Q: The target is altronate hydrolase from Vibrio.

Target sequence: MASVILLKEDDNVLIACRELRPKEVVAMEGSEQAIEVKQPTPVGFKVARMALKKGTLIIKYGVPIGQCSADVEAGELIHTHNLRSQYIPSHQRGGHVHE

Starting nanobody: QGQLVESGGGLVQPGGSLRLSCADAGDTFSGNSMAWYRQAPGKERELVARINLDGKPRYADFVKGRFTISRDNAKSTLYLQMNSLKPEDTAMYYCARVDGSSPELNYWGQGTRVTVSA

Here is the predicted structure of the unmutated complex.
Amino acid sequence: MASVILLKEDDNVLIACRELRPKEVVAMEGSEQAIEVKQPTPVGFKVARMALKKGTLIIKYGVPIGQCSADVEAGELIHTHNLRSQYIPSHQRGGHVHE
Amino acid sequence: QGQLVESGGGLVQPGGSLRLSCADAGDTFSGNSMAWYRQAPGKERELVARINLDGKPRYADFVKGRFTISRDNAKSTLYLQMNSLKPEDTAMYYCARVDGSSPELNYWGQGTRVTVSA
């Protein structure tokens, strides 16, 4: 069992499967890339999958849930201190697309 | 969140090549999967290629090895190398930032026109 899980392929966050400690190195199931945890992270909480710039939409389980309100590092806890309410600019969004 | 700006379209003969570019002026590029879509007159917009956060590409069946998607996160730029172009490839080509698992959530560029004709 991995210590973190990627819920959907396009998510830019991982979910803690157990309590994580700072400086702990974890990897997603099936990934060679390891991530250093930056803060104490309770089970079920989000950590950044990679470095994310302020303003980046946070994608969890395939859905945008908000924007980074600050730059974050890989492995950094993402919660209310660095994630603000969902703001999705409506410019050129929506519409039906045939894939 | 920045604007996506495509370039590199144009008129080309069958069998020719074009390289499309998509620049993200907003510096949010590295945190998202990216894609190219196209829309021919009278048709729905369709996926051409996508590249995930881990750099793994996926292609629509009609591409058949002719196109290559790539990204340069340092330059916040997405590319589509199109070779062996056919008249059927004539379309408006759109860069998309993938903001979720559904295409309705994509953030779209303005598009660049590709015309393949003798």

A: All structures and effects on binding here come from computed models of the complex, not from measurements.

Q: What do the changes G31A and N52S do to the binder?

A: They are predicted to be neutral, so the starting design remains the baseline. In CDR1, alanine keeps the backbone hydrogen bond from position 31 to target N12. Position 52 in CDR2 makes no consistent contact with either side chain.

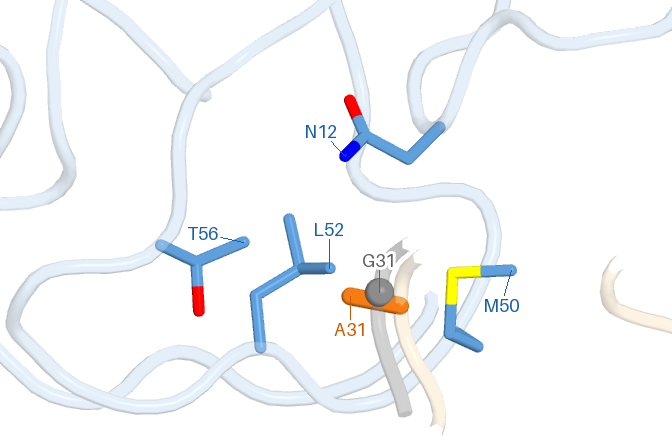
G31A is shown with target N12, M50, L52 and T56, with the old side chain gray, the new one orange and target residues blue. Throughout, dashed lines are the polar contacts of just the one model drawn; a bond that most other predictions lack is treated as absent in the text.

Q: What about E104N with Y107T in CDR3?

A: Predicted affinity is about the same, and neither change is kept. E104 only grazes target R93 and G94, as Y107 does Q92 and R93. Their replacements have no stable contacts, which suggests those light touches matter little.

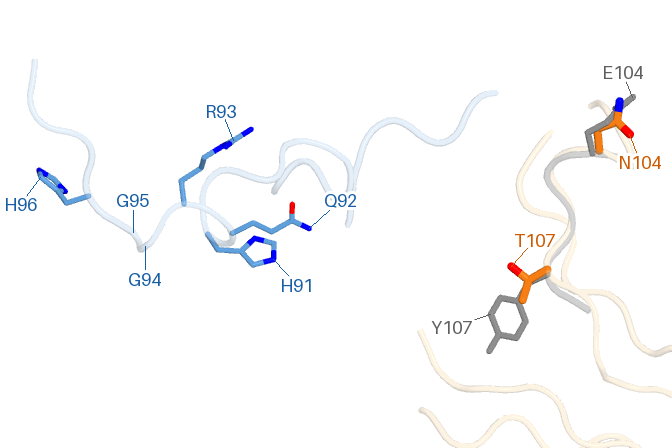
E104N and Y107T are shown with target residues H91 through H96.

Q: And G100S, in the same loop?

A: It brings a large predicted loss and is dropped. G100 lightly touches target D10, I59 and G62, while the serine candidate has no reliable placement on the target. The site may lack room for a side chain, or need a backbone shape that favors glycine.

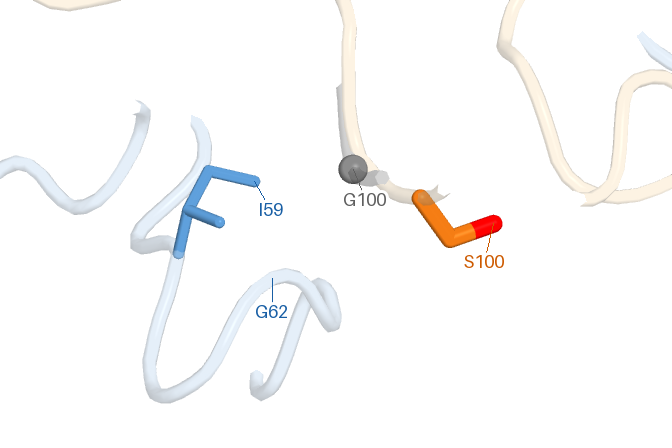
G100S is shown with target I59 and G62.

Q: How does N32H in CDR1 fare?

A: It is predicted to bind far better and becomes the baseline. Asparagine only brushes target T56 and I59, whereas histidine rests against L57. Its broad, flat ring probably covers this target strand better than the small amide does.

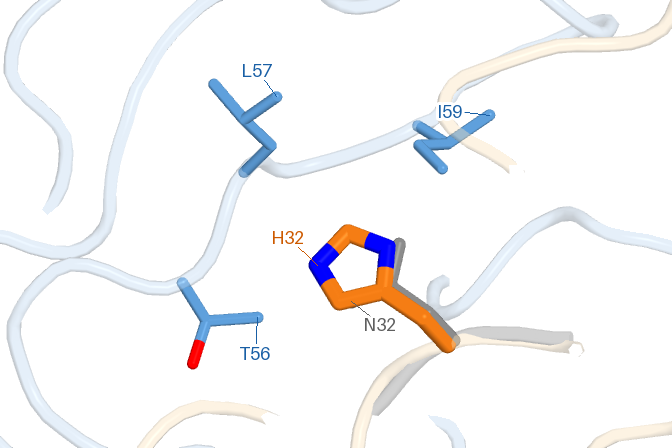
N32H is shown with target T56, L57 and I59.

Q: What happens with R50K in CDR2?

A: This is a predicted gain, and K50 joins H32 in the baseline. Just before the change, arginine forms a salt bridge with target D10, while lysine pairs with both E9 and D10. The charge is the same, so the benefit probably comes from how lysine fits the acidic loop.

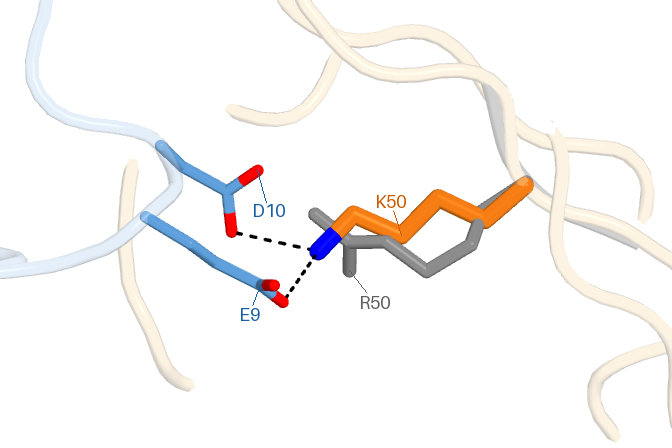
R50K is shown with target E9 and D10, with the old binder laid onto the new pose.

Q: What does H32L do?

A: Predicted affinity is lower, so histidine stays. In this baseline it lies against target T56 and L57, while leucine contacts I59 instead. A new salt bridge between binder D27 and target K53 apparently does not compensate.

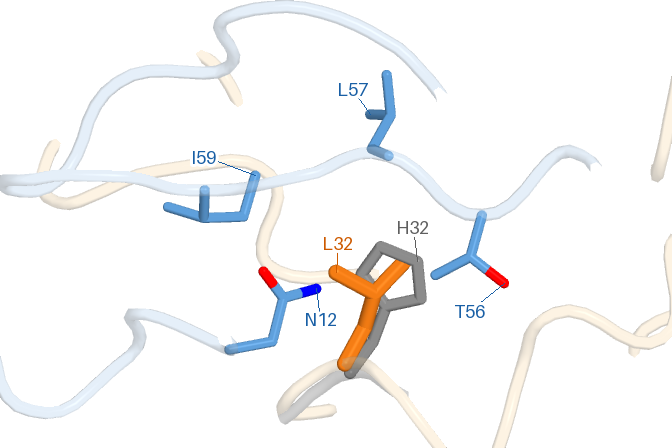
H32L is shown with target N12, T56, L57 and I59.

Q: And T28N in CDR1 with R97V in CDR3?

A: The pair is predicted to be strongly deleterious and is set aside. T28 sits against target G55 and T56, which asparagine only skims. Position 97 trades a faint contact with target L57 for one with R93, and the binder shifts on the target. Lost packing may contribute, but neither change is tested alone.

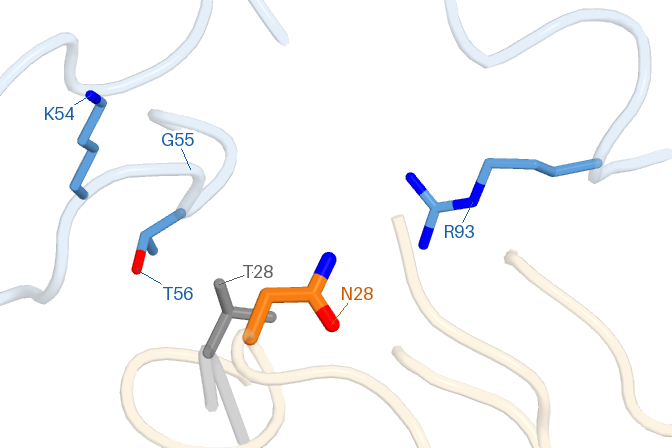
T28N is shown with target K54, G55, T56 and R93.

Q: What about M34F in CDR1 with D99N in CDR3?

A: Together they are predicted to be beneficial, and both enter the baseline. Position 34 has no consistent target contact before or after, and position 99 stays against target L57, so the contacts do not explain the gain. Removing a charge beside leucine could help, as could phenylalanine supporting CDR1 from within, but the effects cannot be separated.

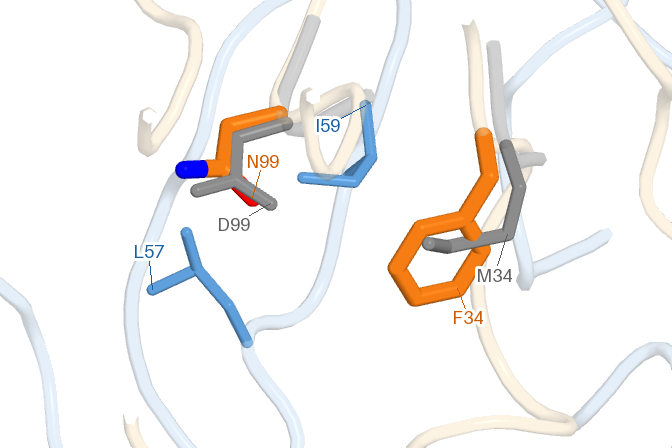
D99N and M34F are shown with target L57 and I59.

Q: How does N99M compare?

A: It is predicted to bind worse, so N99 stays. Methionine still contacts target L57, and binder Q1 now does too, but binder L105 loses its packing against target P64. The longer side chain may disturb how the rest of CDR3 sits.

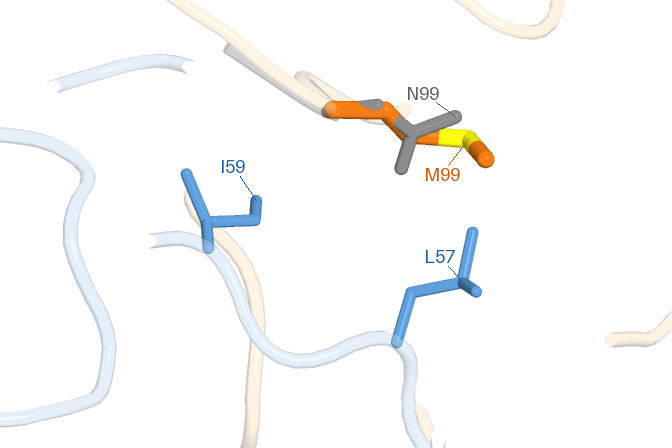
N99M is shown with target L57 and I59.

Q: What comes of G31V with H32V?

A: The result is a large predicted loss, and the baseline stands. There, G31 hydrogen-bonds to target N12 and H32 covers T56 and L57. The candidate's position is too uncertain to assign contacts, though adjacent branched valines may suit this loop poorly.

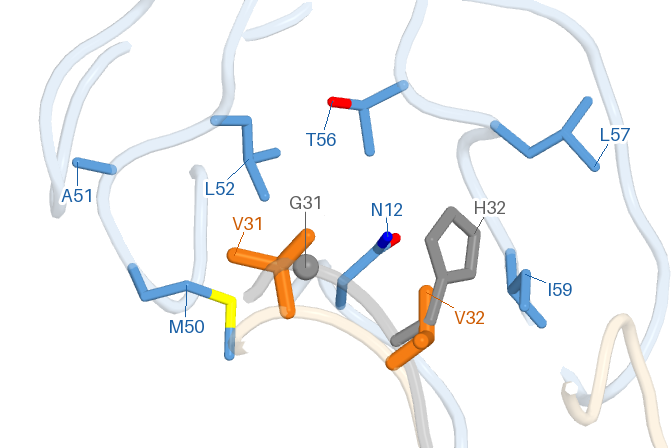
G31V and H32V are shown with target residues including N12, T56 and L57.

Q: And G31V with H32N?

A: This candidate is predicted to bind far worse and is discarded. V31 meets target M50 and L52 but loses the backbone bond to N12, while N32 gives up T56 and L57 for a glancing contact with I59. Undoing the earlier histidine gain could account for much of the loss, so valine's share is unclear.

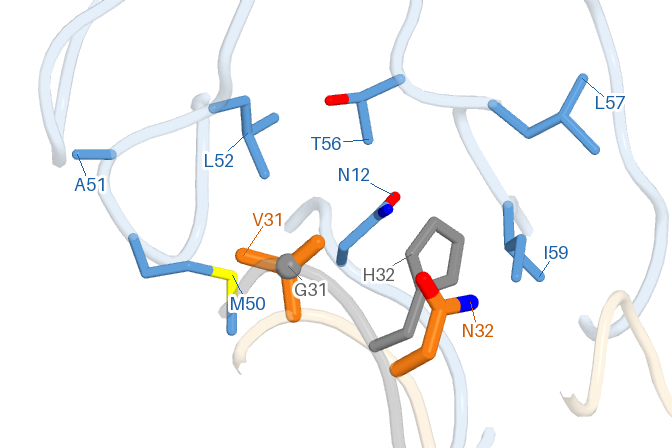
G31V and H32N are shown with target residues including N12, M50, L52 and I59.

Q: What does H32I do on its own?

A: It is predicted to be deleterious and is not kept. Isoleucine holds on to target T56 but loses L57. Binder T28 gains contact with target G55, while binder D27 loses target K53. Both leucine and isoleucine miss L57, suggesting that shape matters more here than hydrophobicity.

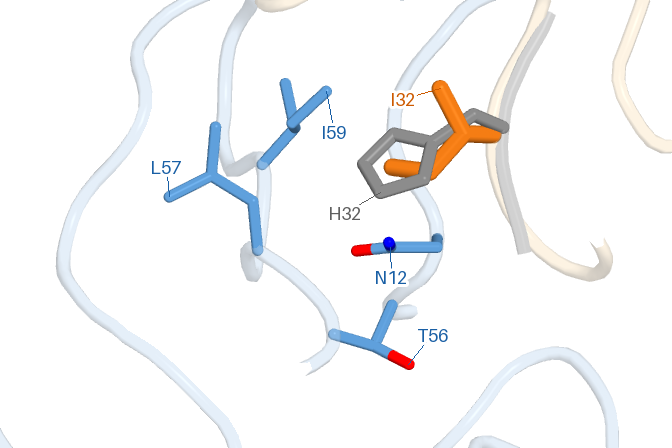
H32I is shown with target N12, T56, L57 and I59.

Q: How about R58K in CDR2?

A: The change is predicted to be neutral, so R58 remains. Either side chain forms a salt bridge with target E9, so either positive group seems to serve. Added packing between binder S33 and target D10 brings no clear benefit.

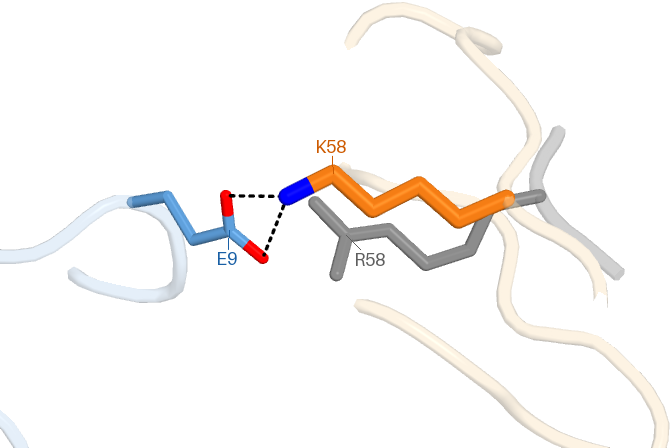
R58K is shown with target E9.

Q: What is the effect of S101T in CDR3?

A: Predicted affinity hardly moves, and serine stays. Threonine adds contact with target K8 and preserves the hydrogen bond to G62. That bond joins the two backbones, which probably explains the tolerance.

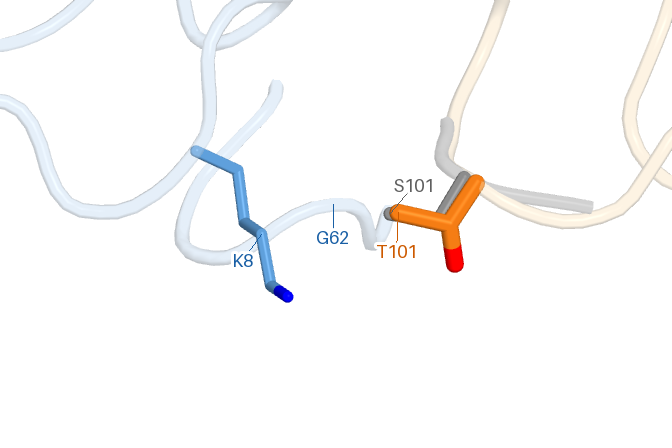
S101T is shown with target K8 and G62.

Q: And S101Q?

A: It too is predicted to be neutral, leaving the baseline as it is. Glutamine retains the backbone bond and lies against target K8 and G62, so extra contact need not mean a predicted gain.

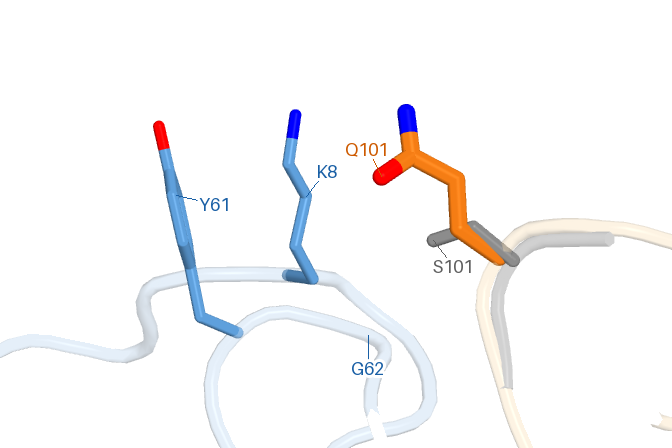
S101Q is shown with target K8, Y61 and G62.

Q: What about S33N in CDR1 with G100L?

A: Predicted affinity is much lower, and both are rejected. In the baseline, S33 hydrogen-bonds to target D10, and G100 grazes D10, I59 and G62. The candidate cannot be placed with confidence. The similar result for G100S makes leucine a plausible cause, though S33N may contribute.

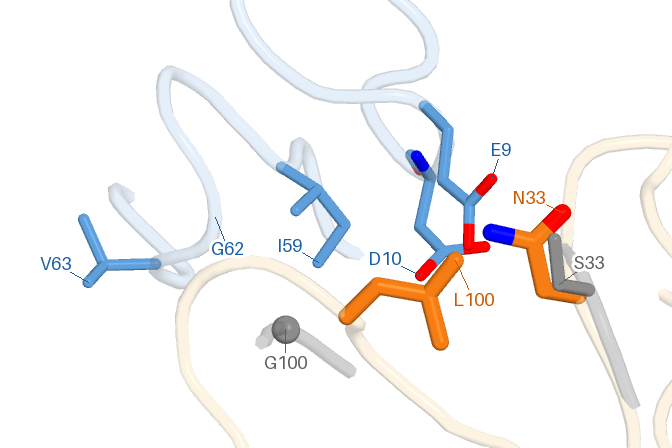
G100L and S33N are shown with target E9, D10, I59, G62 and V63, with the candidate laid onto the earlier design's pose.

Q: How does N99M fare with S101I?

A: The pair is predicted to bind far worse and is not adopted. M99 stays against target L57, and I101 keeps the backbone bond to G62 while adding contact with K8. Binder L105 again loses target P64. The loss exceeds that of N99M alone, suggesting that isoleucine adds a cost in this setting, which the contacts do not explain.

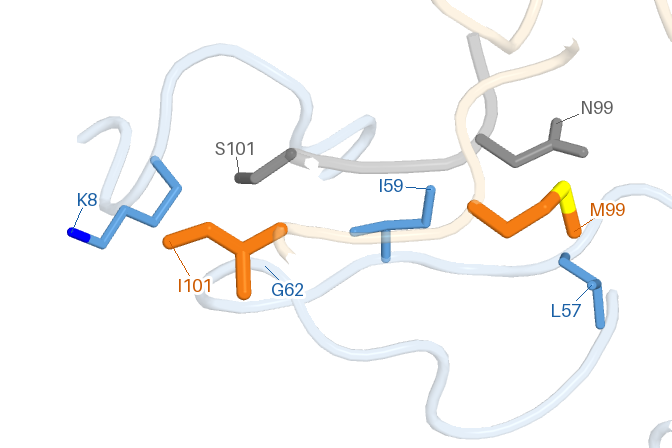
N99M and S101I are shown with target K8, L57, I59 and G62.

Q: Which design is best overall?

A: The one carrying N32H, M34F, R50K and D99N, which has a confidently modelled interface and is predicted to bind far better than the start.

Its sequence: QGQLVESGGGLVQPGGSLRLSCADAGDTFSGHSFAWYRQAPGKERELVAKINLDGKPRYADFVKGRFTISRDNAKSTLYLQMNSLKPEDTAMYYCARVNGSSPELNYWGQGTRVTVSA

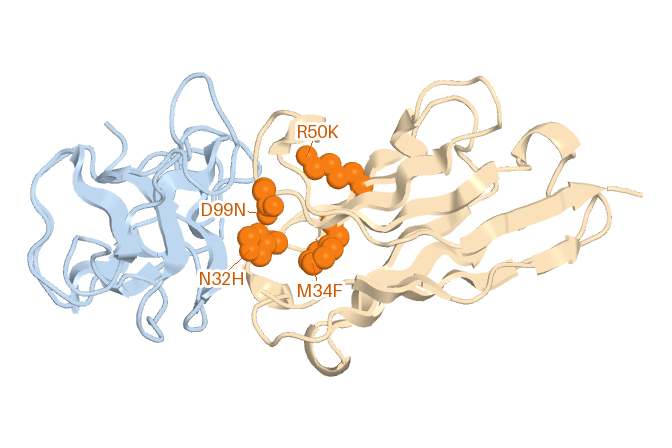
The whole final complex is shown with the target pale blue, the binder pale orange and side chains that differ from the start as orange spheres.

Q: What does this target want from a binder?

A: The predictions favor histidine at binder position 32, against target T56 and L57, and positive charges facing target E9 and D10: lysine at 50, and arginine or lysine at 58. They also favor asparagine at 99, beside target L57, together with phenylalanine at 34.

Around these, the best design keeps hydrogen bonds from binder G31, S33 and S101 to target N12, D10 and G62, respectively. Position 101 accepts the polar side chains of serine, threonine and glutamine. Binder D27, T28, L53, V98 and L105 add packing, though their individual importance is untested.

The predictions argue against replacing G100, putting leucine or isoleucine at 32, or putting methionine at 99, especially with isoleucine at 101. T28N with R97V and the pairs containing G31V are also disfavored. Even beside hydrophobic target residues, fit appears to count for more than a greasier side chain.